# Tuning an antibody against a CPXCG cysteine-rich protein

The surface covered by this antibody Fv was a strongly acidic stretch of strand, interspersed with aromatic and aliphatic side chains and flanked by cysteines and the target's C-terminal tail. The target was a CPXCG motif-containing cysteine-rich protein from Pseudomonadota.

Target sequence: MKELTEKSISCPYCGETIEVLIDSTDLDEEYIEDCQVCCKPINFLVSESIDGEITVSVYSEDDAY

Starting design: VH: EVQLVESGGGLVQPGGSLRLSCAASGFTFNYGYMHWVRQAPGKGLEWVAEFRYVTGPTYYADSVKGRFTISADTSKNTAYLQMNSLRAEDTAVYYCARGKSNPRRPMYRGPIEYWGQGTLVTVSS VL: DIQMTQSPSSLSASVGDRVTITCRASQSIGSLLAWYQQKPGKAPKLLIYSADKLQSGVPSRFSGSRSGTDFTLTISSLQPEDFATYYCQQGFGNLRTFGQGTKVEIK

A model of the two together, with the target as the first chain:
Amino acid sequence: MKELTEKSISCPYCGETIEVLIDSTDLDEEYIEDCQVCCKPINFLVSESIDGEITVSVYSEDDAY
Amino acid sequence: EVQLVESGGGLVQPGGSLRLSCAASGFTFNYGYMHWVRQAPGKGLEWVAEFRYVTGPTYYADSVKGRFTISADTSKNTAYLQMNSLRAEDTAVYYCARGKSNPRRPMYRGPIEYWGQGTLVTVSS
Amino acid sequence: DIQMTQSPSSLSASVGDRVTITCRASQSIGSLLAWYQQKPGKAPKLLIYSADKLQSGVPSRFSGSRSGTDFTLTISSLQPEDFATYYCQQGFGNLRTFGQGTKVEIK
């Protein structure tokens, strides 16, 4: 069974703090999950810190320029 | 095994209406994304519409916005495309499709993964 | 809207050839690009997603890469079953856009 990690992120569109689940198999992957509050498409980039902890960067479609 | 079977295509006059159906099996119909994609004869693919099961928003290409409505009926495992005010340029094979999905991450919006066989819609006098 | 410009529109190749098809996005889309294969009379089939991730069941001779807004599909050694039309698709934002397609024909 894959292990999922909960992370808190701020939606880059509405500013709400939301809880998301990150799969370790998403390491080095970009994908979209919609905000559960405003329904806008959040871009996710999953990476690993030096300590081996999963980190996530989020950005809006406006930030992709 | 995921299967998508379109139906409801046919010949219709300009200004007419038609409803396409997409019967689905092999997955839980209460999460993920469904799409309609069309292909005019001898032409490329054109994305038409998207329906999101968990939250319910719909999205449309500008070419069909205001005329087409995507919907779904979970109890029948069926997605629909209601097409109104049809024009000759709407003539195409219409595919329903399902995005790559993850039941544990219902907000995940994946690429289109599964496609039906398509149903032909012809709009002409 | 994001425009996807695919090149070439068609190409002729022999079995065993290395084939390269490109797509350019009109703006940054990150790595949110997929490649599809379509044979005549059939529905498209997903090959590559997230620019460079191979879909399950797709032969490893297919690969994808990204450089900025330029995306490449490569077939390392063309097989008889690979003669088809290939489409890129962007999945950035709320809308999706296909490239116009590249037909790969037998030489």
């Amino acid at each position: 069974m894959k292990e999922l990690t909960e992370k808190s992120i701020s939606c880059p569109y509405c500013g709400e703090t939301i809880e998301v689940l990150i799969d370790s198999t998403d390491l080095d992957e970009e994908y979209i999950e919609d905000c559960q509050v405003c329904c806008k498409p959040i871009n996710f980039l999953v990476s690993e810190s030096i300590d081996g902890e999963i980190t996530v960067s989020v950005y809006s479609e406006d930030d992709a320029y | 095994e995921v299967q998508l079977v379109e139906s409801g295509g046919g010949l219709v006059q300009p200004g007419g209406s038609l409803r396409l159906s997409c019967a689905a099996s092999g997955f839980t119909f209460n999460y993920g994304y469904m799409h309609w994609v069309r292909q005019a004869p001898g032409k490329g693919l054109e994305w038409v519409a998207e329906f999101r099961y968990v939250t319910g928003p719909t999205y449309y290409a500008d070419s069909v916005k205001g005329r087409f409505t995507i919907s779904a009926d979970t109890s029948k495992n069926t997605a629909y495309l209601q097409m109104n005010s049809l024009r000759a340029e709407d003539t195409a094979v219409y595919y329903c499709a399902r995005g790559k999905s993850n039941p544990r991450r219902p907000m995940y919006r994946g690429p289109i993964e599964y496609w039906g066989q398509g149903t032909l819609v012809t709009v002409s006098s | 809207d994001i425009q996807m410009t695919q090149s070439p529109s068609s190409l002729s190749a022999s079995v065993g050839d290395r084939v390269t098809i490109t797509c350019r996005a009109s703006q940054s889309i990150g790595s949110l690009l997929a490649w599809y294969q379509q044979k005549p009379g059939k529905a498209p089939k997903l090959l590559i997603y997230s620019a460079d991730k191979l879909q399950s069941g797709v032969p490893s001779r297919f690969s994808g890469s990204r450089s900025g807004t330029d995306f490449t599909l490569t077939i390392s050694s063309l097989q008889p079953e690979d003669f088809a039309t290939y489409y890129c698709q962007q999945g950035f934002g709320n809308l999706r856009t296909f490239g116009q397609g590249t037909k790969v024909e037998i030489k």

Every structure and outcome described here came from computation, and none from experiment. Residues are numbered sequentially along each chain, without an antibody numbering scheme.

At the outset, heavy-chain CDR-H3 lay along the target's Y31 to D34, while light-chain loops reached its Y31, I32, P41 and tail. Each step altered the incumbent, the best design so far, and its changes were carried forward only where stated.

## Step 1: Heavy-chain R105E

Heavy-chain R105, in CDR-H3, formed salt bridges with the target's D26 and E33, and both hydrogen-bonded to and lay against its Y31. Introducing R105E brought a steep decline in predicted binding. No reliable pose emerged, probably because a negative charge now faced the carboxylates that arginine had paired with.

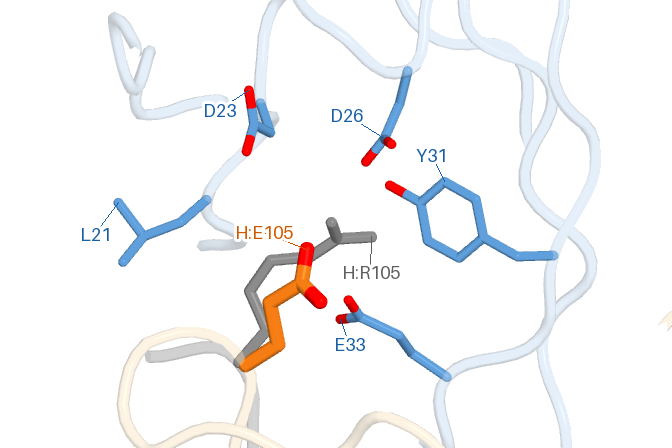
Heavy-chain R105E beside the target's D26, Y31 and E33, with the old side chain in gray, the new one in orange and target residues in blue. Dashes in these pictures mark polar contacts in a single prediction; only those that persist from model to model count as bonds in the text.

## Step 2: Heavy-chain R105N

R105N replaced the same bridging arginine with a short, neutral amide. Against the target, this form was predicted to perform far worse than the incumbent. It too lacked a dependable pose. Avoiding repulsion was evidently insufficient: the site seemed to need arginine's charge, its reach or both.

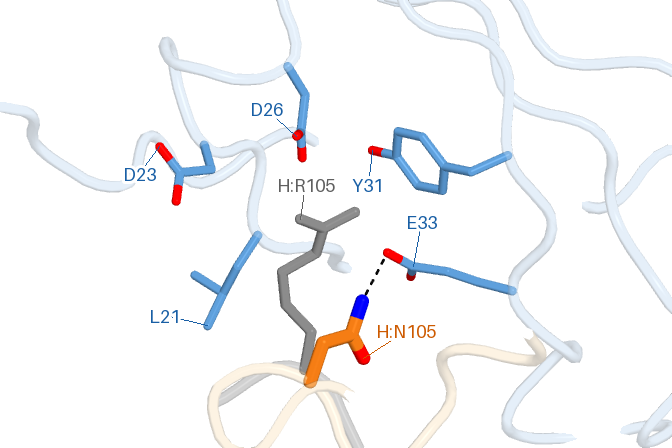
Heavy-chain R105N with the target's D26, Y31 and E33.

## Step 3: Light-chain S28F

Light-chain S28, in CDR-L1, only grazed the target's terminal Y65. Introduced into the binder, S28F gave a lower computed affinity. The phenylalanine did rest against Y65, so the contacts alone did not explain the loss.

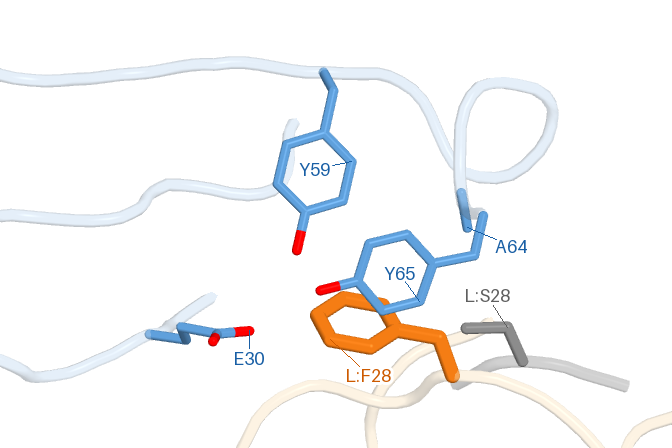
Light-chain S28F near the target's A64 and Y65.

## Step 4: Heavy-chain R105M + light-chain Q27A

R105M put a long, uncharged side chain in place of the arginine that held the target's D26, Y31 and E33. Q27A shortened a CDR-L1 residue with no lasting target contact. Judged against the incumbent, the pair conferred greatly diminished binding in the model. The complex could not be placed with confidence. The changes were not separated, but the result fitted a need for positive charge at heavy-chain 105.

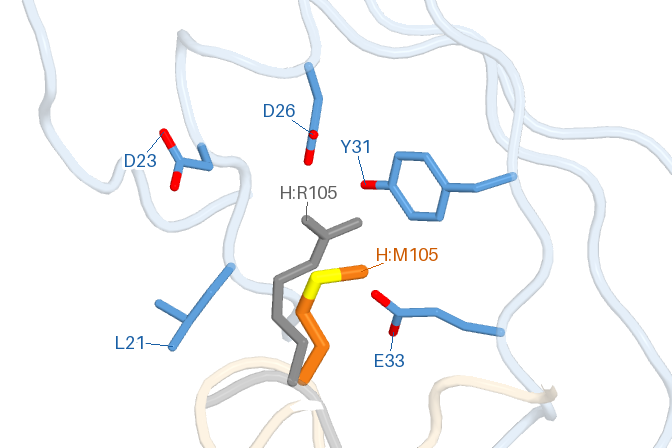
Heavy-chain R105M with the target's D26, Y31 and E33.

## Step 5: Heavy-chain P57N

Heavy-chain P57, in CDR-H2, sat against the target's C39. The model estimated that P57N boosted binding, and this design became the incumbent.

The asparagine scarcely reached C39. Light-chain S28 gained a hydrogen bond to the backbone of target Y65, while heavy-chain R52 and M107 lost packing against target D34 and Q36, respectively. Removing proline's constraint may have let the loop settle, though the contacts offered no clear explanation.

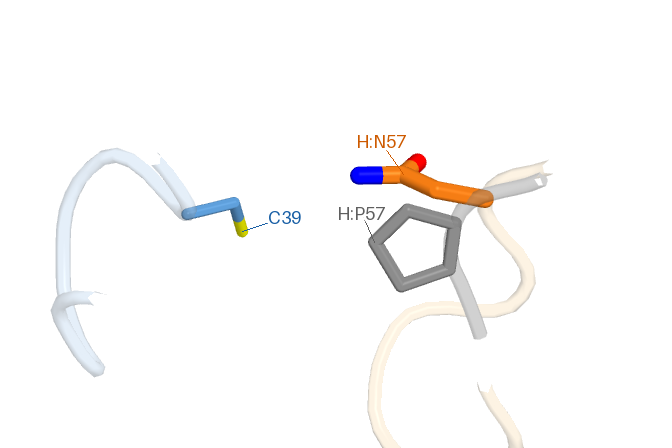
Heavy-chain P57N beside the target's C39.

## Step 6: Light-chain G93I

Light-chain G93, in CDR-L3, lay just within reach of the target's I32, P41 and E61. Introducing G93I led to a decline in predicted binding. Isoleucine pressed against E61, a poor partner for a hydrocarbon. The loop may also have depended on glycine's small size or backbone freedom.

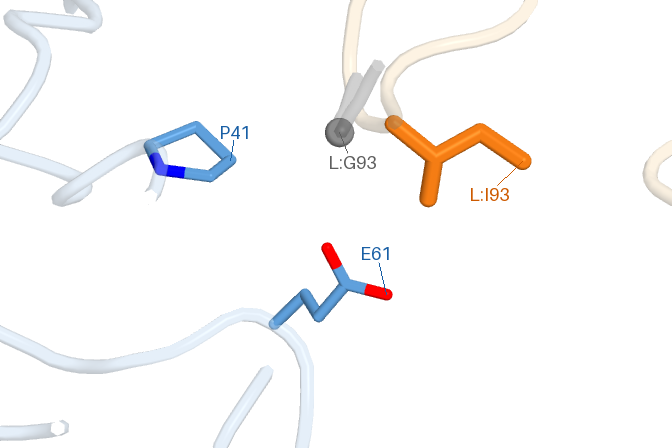
Light-chain G93I with the target's P41 and E61.

## Step 7: Heavy-chain Y108R + light-chain G93S

Heavy-chain Y108, in CDR-H3, lay against the target's Y31 and E33, and light-chain G93 skirted its I32, P41 and E61. The Y108R + G93S form was expected to perform worse than the incumbent.

The serine made no persistent contact. The new arginine bridged to target D26 and E33 and engaged Y31, but heavy-chain R105 lost its hold on Y31 and E33 and paired with target D23. The arginines apparently competed for one site, although the loss of glycine could also have contributed.

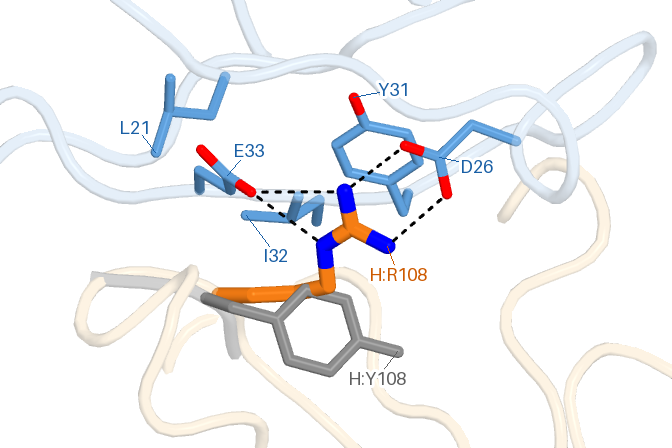
Heavy-chain Y108R with the target's D26, Y31 and E33.

## Step 8: Heavy-chain Y108M + light-chain S50R

Y108M removed the ring that met the target's Y31 and E33. S50R enlarged a CDR-L2 serine that brushed its E29 and E30. Together they gave a compromised affinity in the prediction.

Methionine made only glancing contact. Arginine formed a salt bridge and a backbone hydrogen bond with target E30 and reached I32 and N43. The pose shifted, however, and among other rearrangements heavy-chain T55 left target C39 and heavy-chain R105 lost its hydrogen bond to Y31. The new contacts seemingly did not repay the disturbance, which could not be assigned to either change alone.

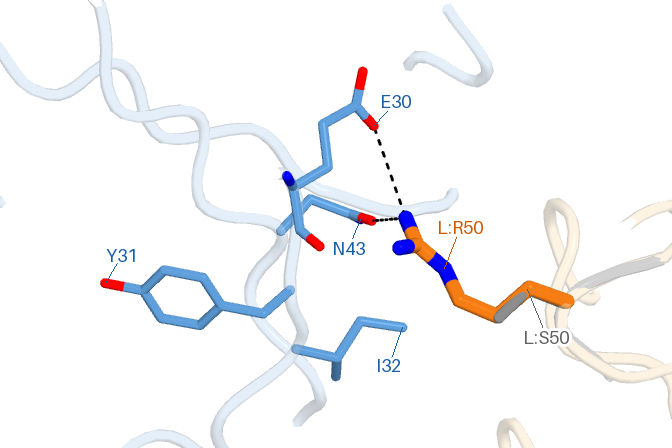
Light-chain S50R with the target's E30, I32 and N43, the old binder laid onto the new pose.

## Step 9: Heavy-chain M107G

Heavy-chain M107, in CDR-H3, hydrogen-bonded backbone to backbone with the target's D34 and rested its side chain there. Relative to the incumbent, M107G conferred diminished binding in the model. The backbone bond survived, but the packing vanished, as did that of heavy-chain Y108 on target E33. Methionine probably both covered the strand and steadied the loop.

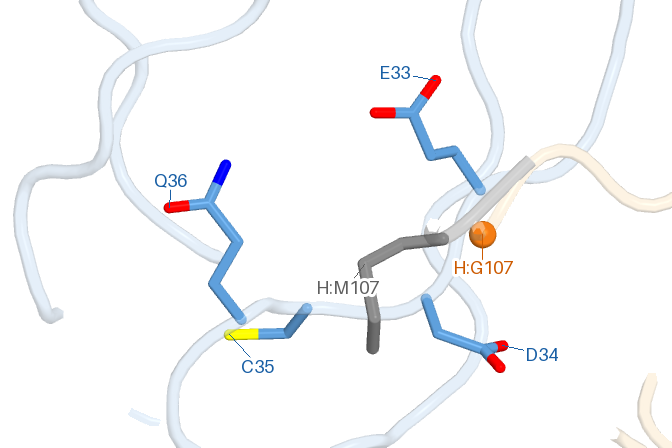
Heavy-chain M107G with the target's E33, D34 and Q36.

## Step 10: Light-chain G30F

Light-chain G30, in CDR-L1, made faint contact with the target's E30 and Y59. The model estimated that G30F sharply weakened binding. The ring met target N43, Y59 and A64, but light-chain S28 lost its bond to Y65 and light-chain N94 left P41. The added bulk probably displaced neighboring contacts.

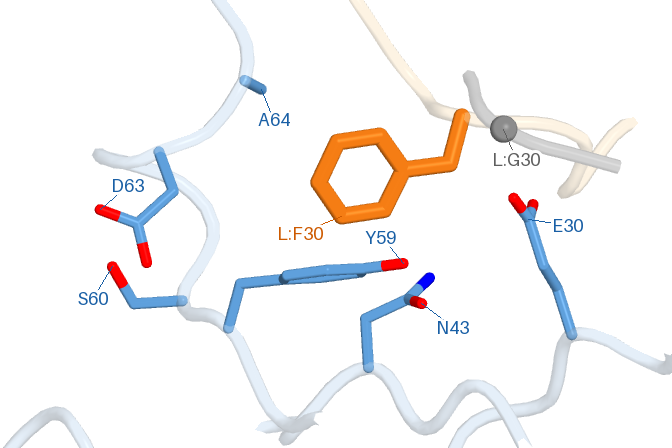
Light-chain G30F among the target's N43, Y59 and A64.

## Step 11: Light-chain F92L

Light-chain F92, in CDR-L3, leaned on the target's E61 and A64. Introducing F92L brought an improvement in predicted binding, and the change joined P57N in the incumbent. Leucine kept both contacts, although light-chain S28 lost its hydrogen bond to target Y65. A smaller nonpolar side chain may have fitted more easily against the tail.

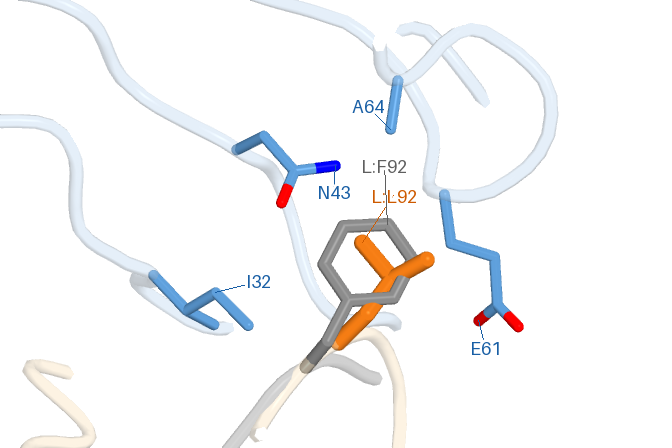
Light-chain F92L with the target's E61 and A64.

## Step 12: Heavy-chain Y108L + light-chain G93L

Leucine replaced both the tyrosine lying on the target's Y31 and E33 and the glycine near its I32, P41 and E61. This form was predicted to perform far worse than the incumbent. No trustworthy pose was found. Losing the ring, crowding CDR-L3 or both could have been responsible.

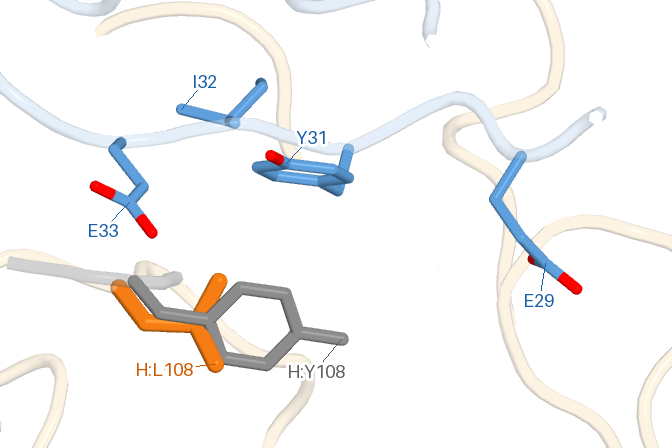
Heavy-chain Y108L with the target's Y31 and E33.

## Step 13: Light-chain S28Y

By now light-chain S28 rested against the target's Y65. Introduced into the binder, S28Y gave a reduced computed affinity. Tyrosine held no stable contact, and light-chain framework residue R66 lost a hydrogen bond to the backbone of Y65. Together with S28F, this suggested that a large ring was unsuitable here.

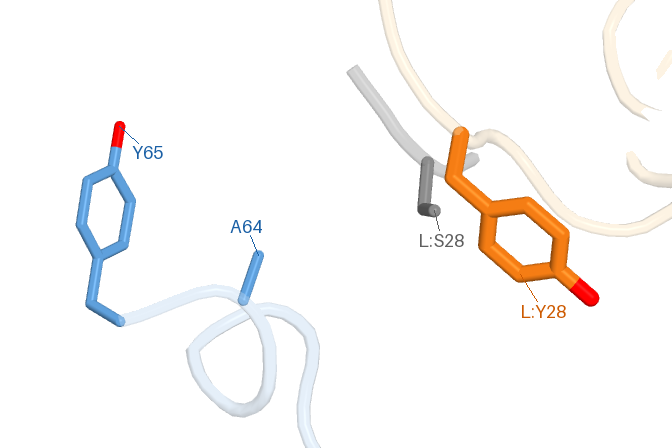
Light-chain S28Y near the target's A64 and Y65.

## Step 14: Light-chain L32V

Light-chain L32, in CDR-L1, covered the target's E30, Y31 and I32. Judged against the incumbent, L32V conferred much poorer modelled binding. The pose became uncertain. Valine is also hydrophobic, but it is shorter and branches nearer the backbone, so it probably could not span this patch.

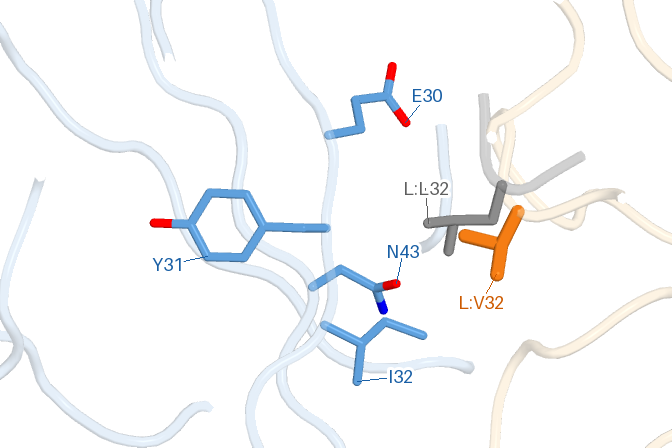
Light-chain L32V with the target's E30, Y31 and I32.

## Step 15: Light-chain S28A + S31K

In CDR-L1, S28 touched the target's Y65, and S31 hydrogen-bonded through its backbone to target E30. The model estimated that S28A + S31K strengthened binding, and both changes entered the incumbent.

Alanine stayed against Y65. Lysine retained the bond to E30, lay along that residue and hydrogen-bonded to the backbone of target D28. Light-chain Y49, K53 and R66 also gained contacts with target E29, L27 and Y65, respectively. A long, positive side chain plausibly suited this acidic stretch, but neither change was tried alone.

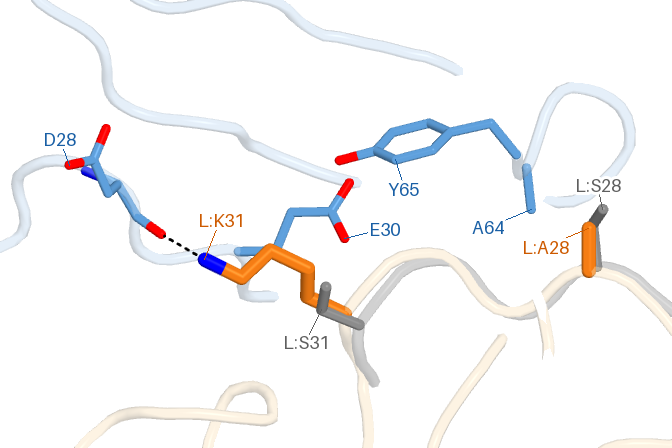
Light-chain S28A + S31K with the target's D28, E30 and Y65.

## Step 16: Light-chain L92Y

Light-chain L92 sat against the target's E61 and A64. Introducing L92Y produced a large decline in predicted binding. Tyrosine kept those contacts, reached target N43 and hydrogen-bonded to the backbones of S60 and E61, while light-chain Y49 left target E29. The added contacts did not account for the result, but it agreed with the earlier preference for leucine over an aromatic ring.

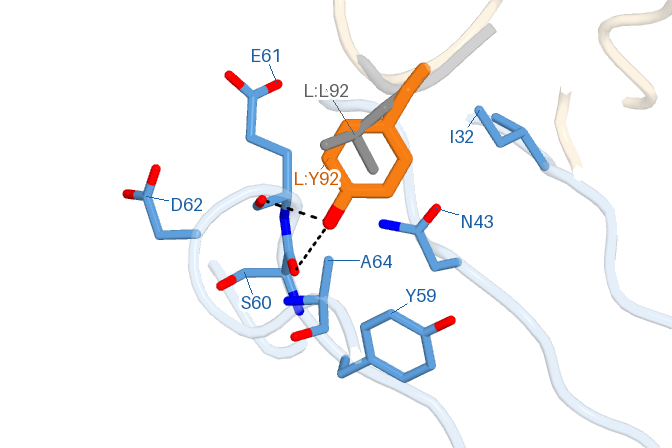
Light-chain L92Y with the target's N43, S60, E61 and A64.

## Step 17: Light-chain G93N

G93N placed an amide at the glycine bordering the target's I32, P41 and E61. This form was computed to perform far worse than the incumbent. Asparagine hardly met E61, and neighboring light-chain N94 lost its contact with P41. Since polar and nonpolar replacements had both fared poorly, the loop probably needed glycine's compactness or flexibility.

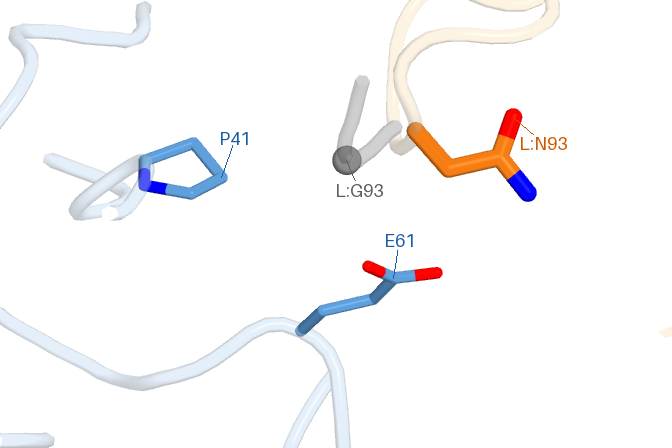
Light-chain G93N with the target's P41 and E61.

## The resulting design

The best design, from step 15, carried heavy-chain P57N and light-chain S28A + S31K + F92L. It was predicted to bind far better than the starting design, with a confidently modelled interface.

Final design: VH: EVQLVESGGGLVQPGGSLRLSCAASGFTFNYGYMHWVRQAPGKGLEWVAEFRYVTGNTYYADSVKGRFTISADTSKNTAYLQMNSLRAEDTAVYYCARGKSNPRRPMYRGPIEYWGQGTLVTVSS VL: DIQMTQSPSSLSASVGDRVTITCRASQAIGKLLAWYQQKPGKAPKLLIYSADKLQSGVPSRFSGSRSGTDFTLTISSLQPEDFATYYCQQGLGNLRTFGQGTKVEIK

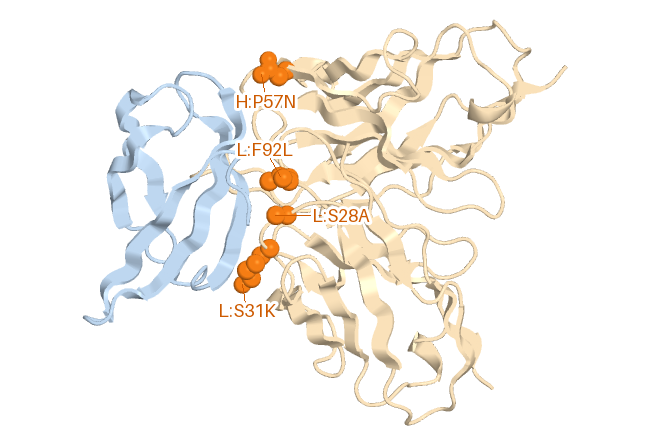
The final complex, with the target in pale blue, the binder in pale orange and side chains that differ from the start as orange spheres.

## What the target wanted

The predictions favored arginine at heavy-chain 105, facing the target's D26, Y31 and E33, and leucine at light-chain 32, covering its E30 to I32. Heavy-chain M107 and R109 held the strand through backbone hydrogen bonds, with methionine preferred to glycine at 107. Heavy-chain R52, never varied, paired with target D34. Tyrosine looked worth keeping at heavy-chain 108, although it was only replaced alongside other changes.

Around this core, the predictions favored asparagine over proline at heavy-chain 57, leucine at light-chain 92, and alanine at light-chain 28 together with lysine at 31. They disfavored aromatic rings at light-chain 28, 30 and 92, and every replacement tried for light-chain G93. Extra positive charge accompanied a predicted gain where it supplemented existing contacts, but not where those contacts were displaced.